A lone tryptophan sits in a strand at the heart of this binding site, between a leucine and an alanine. It belongs to the target, the T9SS C-terminal target domain-containing protein from Puia dinghuensis.

Target sequence: MVTVYPNPFYNTISVSAAETFTHLILTSEQGVALWAKEYPGGITNTQIPVSGLPQGLYYLTIDGVTFKLLKN

Starting binder, a 124-residue nanobody: QVQLVESGGGLVQTGDSLRLSCAASGRTSSIAAMGWFRQAPGKERELVAAIFLGIGSTYYADFAKGRFTISRDNAKNMLYLRMSSLKPEDTAVYYCAAGGDGGLINRMSDYEYWGQGTQVTVSS

Structure prediction before any mutation:
Amino acid sequence: MVTVYPNPFYNTISVSAAETFTHLILTSEQGVALWAKEYPGGITNTQIPVSGLPQGLYYLTIDGVTFKLLKN
Amino acid sequence: QVQLVESGGGLVQTGDSLRLSCAASGRTSSIAAMGWFRQAPGKERELVAAIFLGIGSTYYADFAKGRFTISRDNAKNMLYLRMSSLKPEDTAVYYCAAGGDGGLINRMSDYEYWGQGTQVTVSS
Repeated sequence: MVTVYPNPFYNTISVSAAETFTHLILTSEQGVALWAKEYPGGITNTQIPVSGLPQGLYYLTIDGVTFKLLKN
Repeated sequence: QVQLVESGGGLVQTGDSLRLSCAASGRTSSIAAMGWFRQAPGKERELVAAIFLGIGSTYYADFAKGRFTISRDNAKNMLYLRMSSLKPEDTAVYYCAAGGDGGLINRMSDYEYWGQGTQVTVSS
């Protein structure tokens, strides 16, 4: 299980999982990539620093699984 | 240590096209994103366009969409900005910038390496 929080988010998106993940991409509502990171050995926790993004809808894709998030 | 050197600026007329180039040298394997920023006299520096070097995705400021194209040549460590349909309001110093992994593509503070800039002047 992958948990992505908080939602809505402000300055940071936190990701916590029971199993490792390796690829994360944050995209705008229009599908434009805004942030991306790889962890080749896998990781179970990370934080995404997203201060400066305008309010609106975003999608975080973690190893092909997509989460809909709201920026306040 | 990464060094960025811009070239290709100059004086052009409204409606002209211009291609800016940025040569990256040094420890370039640490760079995950590159972009172009500009600063007009008396204005704050603003993003023009940026690209993720790994996945190749591009980001454009609204004023650049449809007129400007960012591209890269990873083998030569070159970044390009093709600007078309230039207007007097595009007059600015254009800066090449580069950042490491884990930054937002459109956040200036995540770009840690900067060139000295190249002047673009668009006359009417």

All structures and binding effects here are model predictions, and experiments might show something different. Numbering runs sequentially along each chain, not by an antibody scheme.

Initially, the binder's CDR2 loop rests Phe52 and Tyr59 on the target stretch from Val32 to Ala36. Its CDR3 loop, through residues 101 to 107, meets target Leu34, Trp35 and Lys37 and the segment from Pro49 to Leu53. Each step changes the best design so far.

## Step 1

Binder Asp101 rests against target Lys37, while Gly103 grazes target Leu34 and Trp35. How does binding shift, if at all, with Asp101→Glu and Gly103→Ala?

Predicted binding shifts downward, so both are dropped. Glu101 keeps the contact and hydrogen-bonds to target Glu38's backbone, but binder Phe52 leaves target Ala36 and binder Leu104 leaves target Trp35. Either enlargement may unsettle the loop.

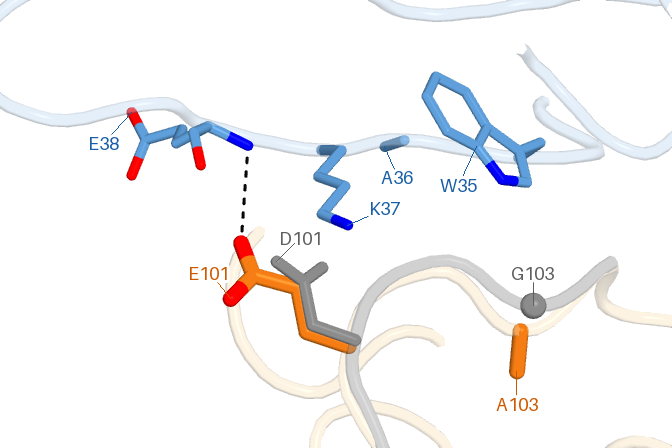
Asp101→Glu and Gly103→Ala, with old side chains gray, new ones orange and target Trp35 to Glu38 blue. These views use one predicted model apiece and draw its polar contacts as dashes; the discussion ignores those that don't recur across predictions.

## Step 2

Binder Leu104 nestles among target Leu34, Trp35, Val50 and Leu53, and Arg107 hydrogen-bonds to target Pro49 and Ser51. What is the expected effect of Leu104→Ile with Arg107→Pro?

They are expected to diminish binding greatly, and no reliable binding arrangement emerges. Isoleucine's earlier branch may fit poorly, or proline may distort the loop.

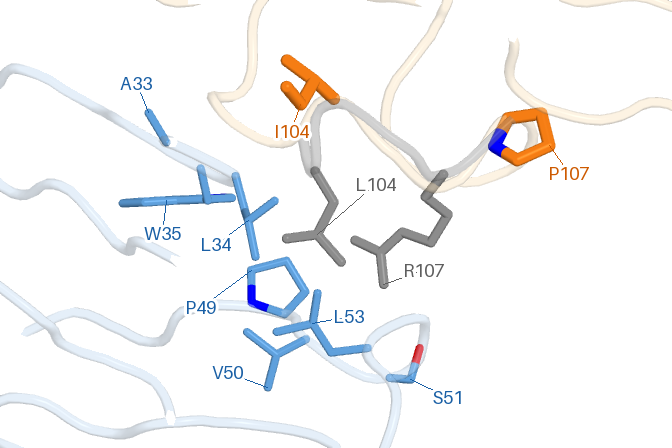
Leu104→Ile and Arg107→Pro with target Leu34, Trp35, Pro49, Val50, Ser51 and Leu53.

## Step 3

Binder Ile105 lies against target Leu34, their backbones hydrogen-bonded. Does Ile105→Phe compromise binding?

Yes, predicted binding suffers severely, and the binder cannot be placed with confidence. A rigid ring may be too bulky where the backbones pair.

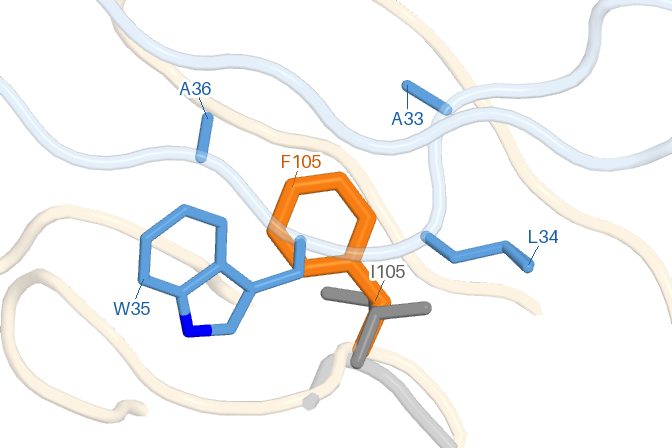
Ile105→Phe with target Ala33 to Ala36.

## Step 4

Binder Phe52 covers target Ala33, Leu34, Trp35 and Ala36. Does Phe52→Met favour or disfavour binding?

It does neither appreciably in the prediction, so Phe52 stays. Methionine misses target Ala36, and binder Leu104 loses target Trp35. New contacts may compensate: binder Ile55 reaches target Ile25 and Ala33, and binder Ser57 hydrogen-bonds to that alanine's backbone.

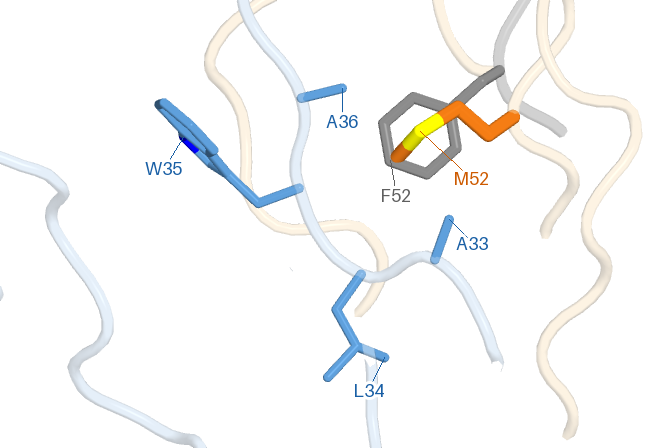
Phe52→Met with target Ala33 to Ala36.

## Step 5

Binder Tyr59 leans on target Val32 and Leu34, and Gly102's backbone hydrogen-bonds to target Trp35. How does binding respond to Tyr59→Phe with Gly102→Ile?

Modelled binding falls steeply, leaving no dependable structure. A branched side chain probably crowds the glycine's close approach, though losing the tyrosine hydroxyl could also matter.

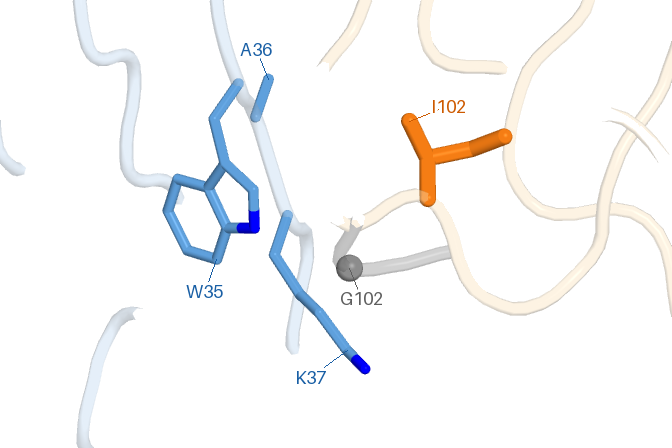
Gly102→Ile with target Trp35, Ala36 and Lys37.

## Step 6

Binder Asn106 only brushes target Leu53. What should we expect from Asn106→Phe?

It is expected to enhance binding and is carried forward. The ring settles on target Leu34, Gly52 and Leu53, while binder Asp101 gains a hydrogen bond to target Glu38's backbone. This greasy patch likely suits an aromatic ring better than a small polar amide.

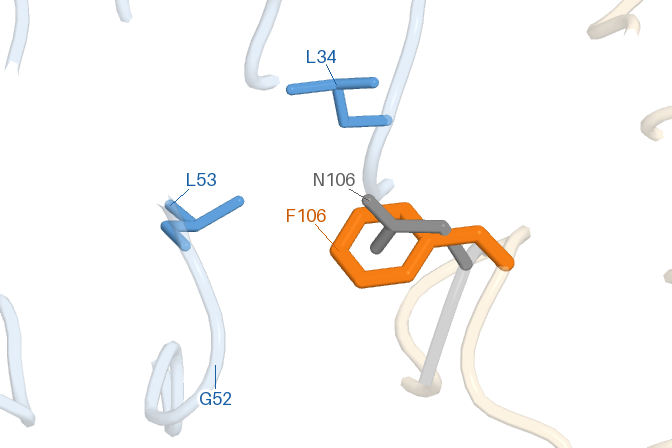
Asn106→Phe with target Leu34, Gly52 and Leu53.

## Step 7

Binder Gly54 and Met108 make no lasting contact with the target. Do Gly54→Arg and Met108→Lys compromise binding?

No, they bring a predicted improvement, and both are kept. Arg54 lies against target Glu38 and forms a salt bridge with it, while Lys108 stays free. The charge pairing is the likelier cause, but neither change is tested alone.

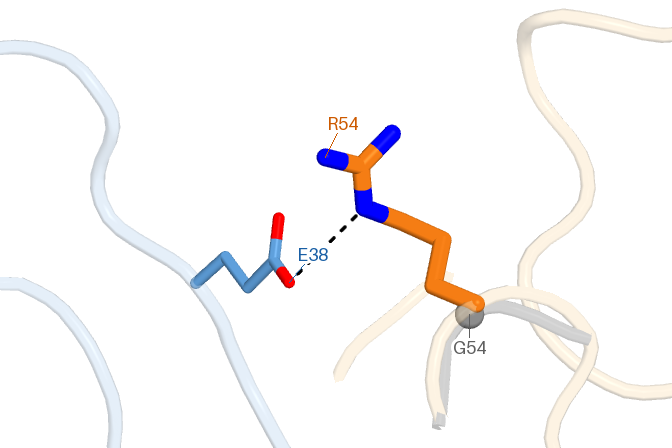
Gly54→Arg with target Glu38.

## Step 8

Binder Asp101 now touches target Lys37 and hydrogen-bonds to target Glu38's backbone. Does Asp101→Leu favour or disfavour binding?

It disfavours predicted binding and is dropped. Leucine merely skims target Trp35 and Ala36, binder Gly102 loses its hydrogen bonds to both, and binder Leu104 slips off that tryptophan. Aspartate's polar contacts apparently help anchor the neighbouring loop.

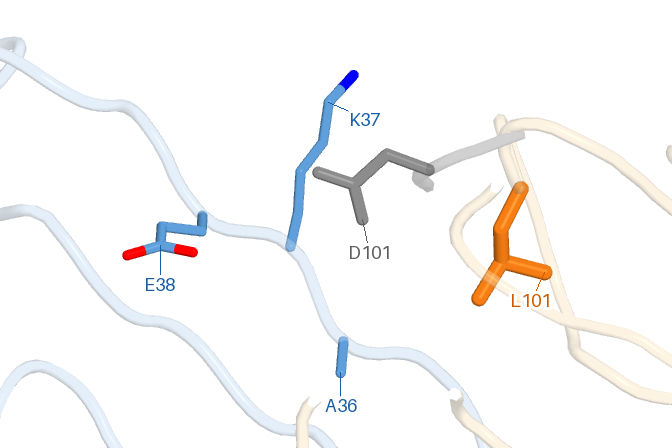
Asp101→Leu with target Ala36, Lys37 and Glu38.

## Step 9

Binder Arg54 pairs with target Glu38, and Gly102's backbone bonds to target Trp35 and Ala36. Which way, if any, does binding move with Arg54→Tyr and Gly102→Arg?

Computed binding moves sharply downward, with no trustworthy placement. Tyrosine cannot form the salt bridge, and arginine may not fit where glycine sits. Either could be responsible.

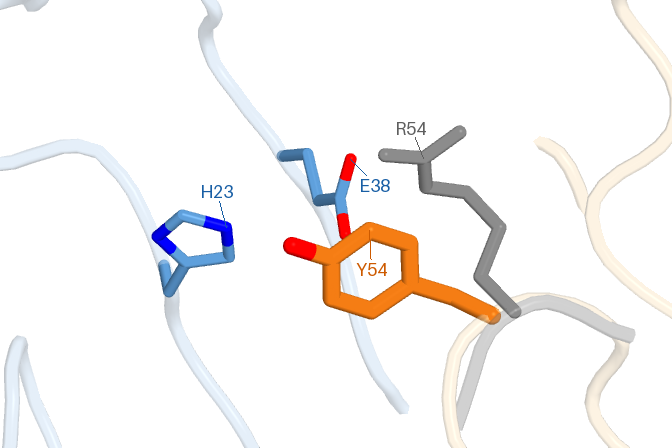
Arg54→Tyr, laid onto the earlier design's pose, with target His23 and Glu38.

## Step 10

Binder Phe52 spans target Ala33 to Ala36, and Leu104 contacts target Leu34, Trp35, Val50 and Leu53. What effect is expected from Phe52→Trp with Leu104→Ala?

Much weaker binding is expected. Trp52 keeps the ring's contacts and hydrogen-bonds to target Ala36's backbone, but Ala104 hardly reaches target Trp35. The binder shifts, gaining backbone bonds while its Tyr59 and Asp101 lose packing. Removing leucine's hydrophobic bulk plausibly unseats it, though the changes are not separated here.

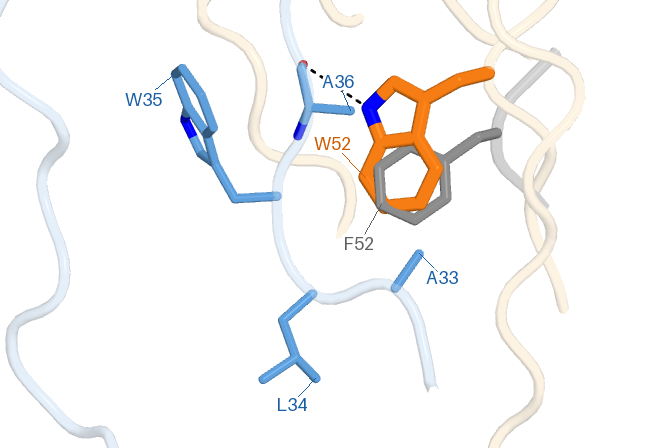
Phe52→Trp with target Ala33 to Ala36.

## Step 11

Binder Phe52 still lies across target Ala33 to Ala36. Does Phe52→Val compromise binding?

Yes, the predicted loss is large. Valine only grazes target Ala33, and gains elsewhere, including a salt bridge from binder Asp101 to target Lys37, do not compensate. Unlike methionine, valine seems too short to cover this strand.

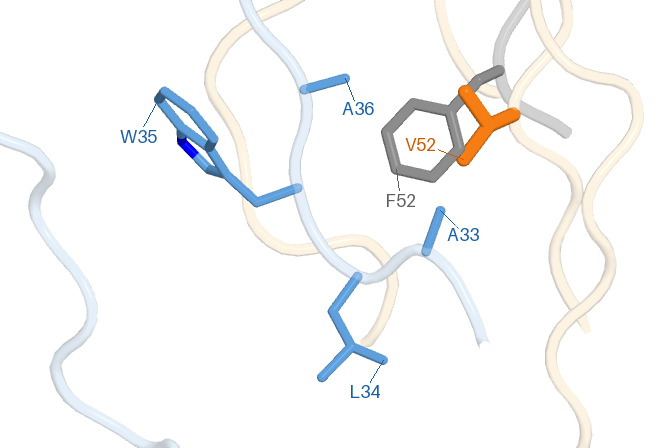
Phe52→Val with target Ala33 to Ala36.

## Step 12

Binder Phe52 covers the same stretch, while Thr58 scarcely meets target Val32. Do Phe52→Trp and Thr58→Ala favour or disfavour binding?

They favour predicted binding, and both join the best design so far. Trp52 retains the packing and hydrogen-bonds to target Ala33's backbone, as binder Ser57 now does too. Binder Ile55 reaches target Ile25, and binder Asp101 forms a salt bridge with target Lys37.

Tryptophan's broad ring and hydrogen-bond donor probably suit the strand, although Ala58 may contribute. This also points to Leu104→Ala as the likely trouble in step 10.

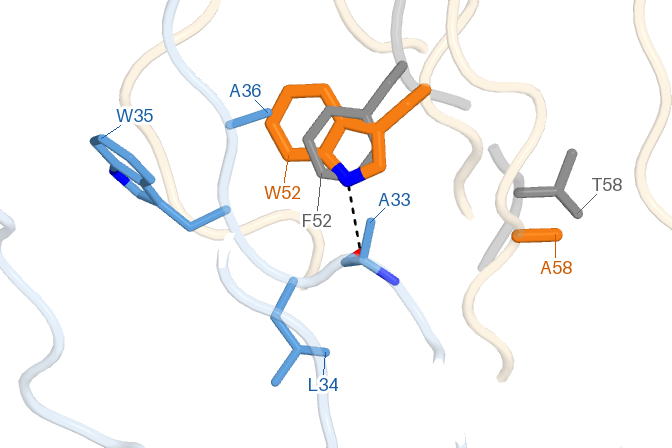
Phe52→Trp and Thr58→Ala with target Ala33 to Ala36.

## Step 13

Binder Ser109 has no regular partner on the target. Does binding shift with Ser109→Glu?

Predicted binding hardly shifts, so serine stays. Glutamate also finds no partner, which may explain the tolerance, although binder Leu104 loses contact with target Leu34.

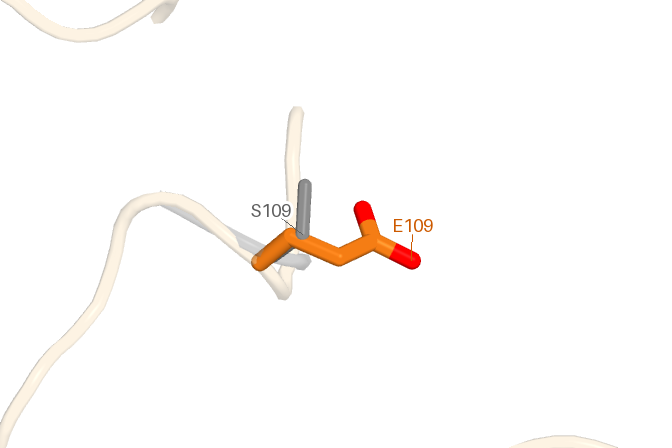
Ser109→Glu, with no target residue close enough to draw.

## Step 14

Binder Gly99 makes no persistent target contact, while Arg107 hydrogen-bonds to target Ser51's backbone. What is the expected effect of Gly99→Met with Arg107→Ala?

Essentially no effect is expected, and neither is kept. Neither new residue engages the target. Binder Phe106 gains target Gly52, while binder Leu104 loses target Leu34 and Val50. Arginine's bond may be worth little, or the effects may cancel.

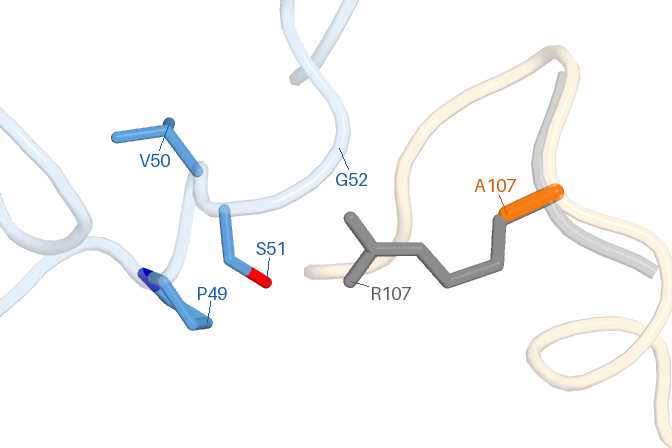
Arg107→Ala with target Pro49 to Gly52.

## Step 15

Binder Ile55 touches target Ile25, and Ile105 holds target Leu34 through packing and backbone pairing. Do Ile55→Tyr and Ile105→Met compromise binding?

Yes, modelled binding weakens, so both are dropped. Yet both positions retain their contacts, Tyr55 adds packing and a hydrogen bond with target His23, and further contacts appear elsewhere. The contacts do not explain this loss.

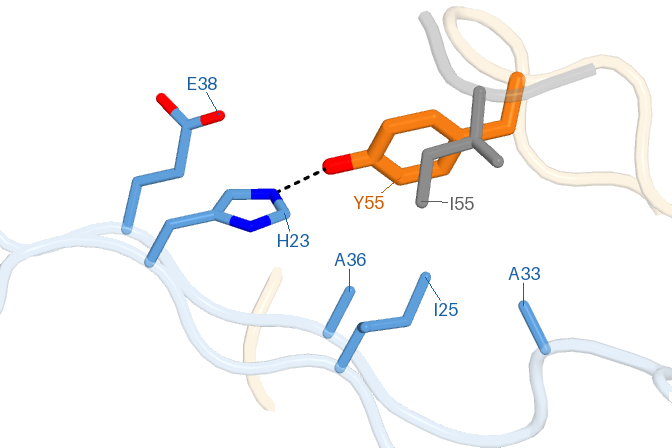
Ile55→Tyr with target His23, Ile25, Ala33, Ala36 and Glu38.

## Step 16

Binder Arg107 still bonds to target Ser51's backbone. Does Arg107→Ala alone favour or disfavour binding?

It does neither in the prediction, and arginine stays. The bond disappears and binder Leu104 leaves target Leu34 and Val50, while binder Leu104 and Phe106 gain target Gly52. Arginine seems dispensable here, suggesting that step 2 reflects proline or Ile104 more than lost hydrogen bonds.

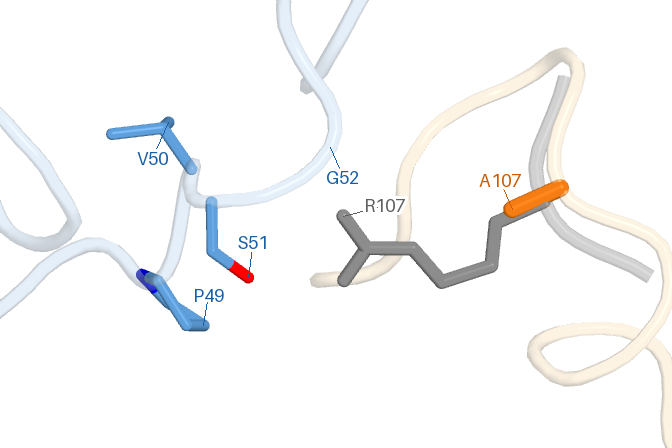
Arg107→Ala with target Pro49 to Gly52.

## Step 17

Binder Gly103 skims target Leu34 to Ala36, and Ile105 pairs with target Leu34. How, if at all, do Gly103→Glu and Ile105→Lys shift binding?

Predicted binding drops steeply, and no convincing complex forms. Burying either charge against this largely nonpolar stretch is probably costly, and the loop may need glycine's flexibility.

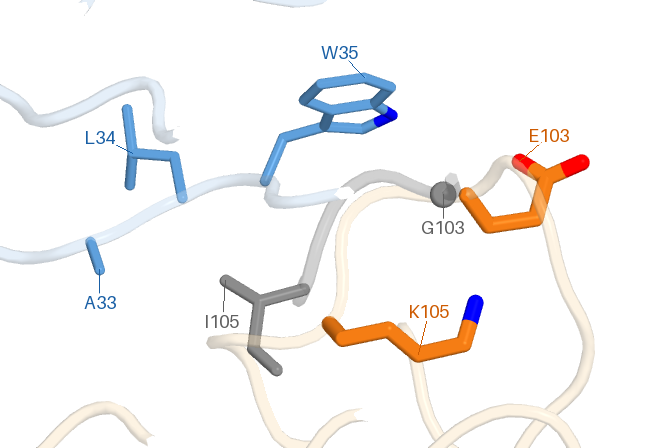
Ile105→Lys and Gly103→Glu with target Ala33, Leu34 and Trp35.

## Step 18

Binder Ala58 makes only glancing contact with target Val32. What should Ala58→Ser do to binding?

It is expected to leave binding about the same, so alanine stays. Serine's contact is just as faint, suggesting that a hydroxyl has little to offer here.

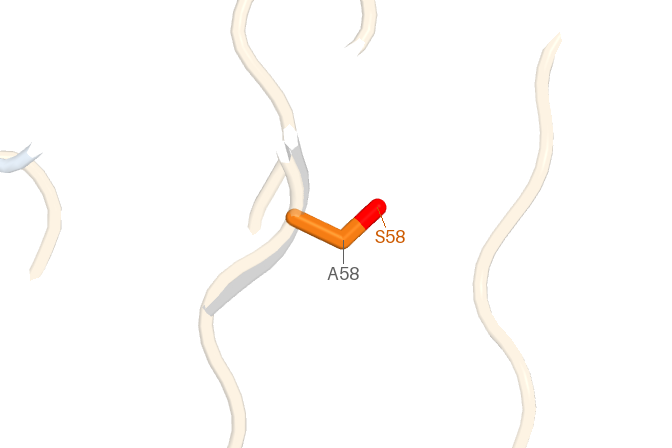
Ala58→Ser, with no target residue near enough to draw.

## Step 19

Binder Gly102 hydrogen-bonds to target Trp35 and Ala36, and Phe106 rests on target Leu53. Do Gly102→Ser and Phe106→Lys compromise binding?

Yes, computed binding is far weaker. Ser102 keeps only the bond to target Trp35, and Lys106 disengages. The binder shifts, gaining contacts with target Ala36 and Lys37 but losing its bonds to target Ala33. Lost hydrophobic packing, a less flexible loop or both may be responsible.

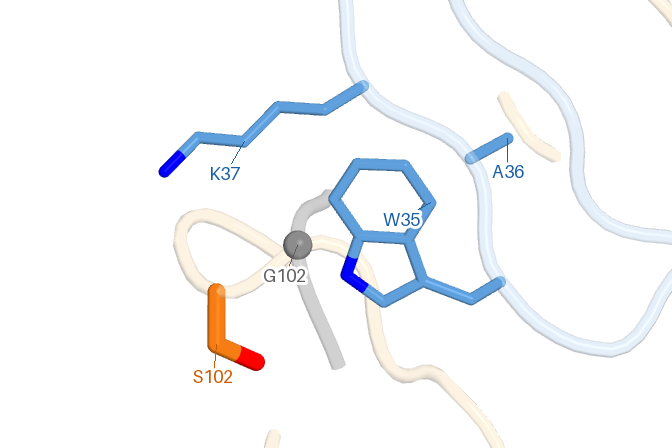
Gly102→Ser with target Trp35, Ala36 and Lys37.

## What this target wants

The best design overall comes from step 12 and carries Phe52→Trp, Gly54→Arg, Thr58→Ala, Asn106→Phe and Met108→Lys. It is predicted to bind far better than the start, with a confidently modelled interface.

Final sequence: QVQLVESGGGLVQTGDSLRLSCAASGRTSSIAAMGWFRQAPGKERELVAAIWLRIGSAYYADFAKGRFTISRDNAKNMLYLRMSSLKPEDTAVYYCAAGGDGGLIFRKSDYEYWGQGTQVTVSS

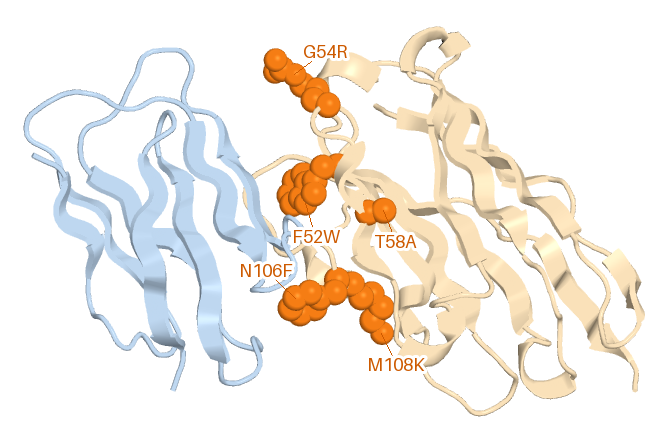
The final complex, with the target pale blue, the binder pale orange and side chains that differ from the start as orange spheres.

The predictions favour hydrophobic cover for target Ala33 to Ala36, Val50 and Leu53. On the binder, that means a large side chain at 52, with tryptophan in the best design, plus leucine at 104, isoleucine at 105 and phenylalanine at 106. Binder Ile55 and Tyr59 extend this surface, while the backbones of Gly102 and Ile105 hydrogen-bond along the target strand.

They also favour complementary charges beside the patch, with binder Asp101 facing target Lys37 and binder Arg54 facing target Glu38. Binder positions 58, 107 and 109 appear more forgiving.

The predictions argue against valine at binder position 52, leucine at 101 and phenylalanine at 105. Less certainly, because the evidence comes from paired changes, they discourage replacing Gly102 or Gly103, shrinking Leu104, placing charges at 105 or 106, and putting proline at 107.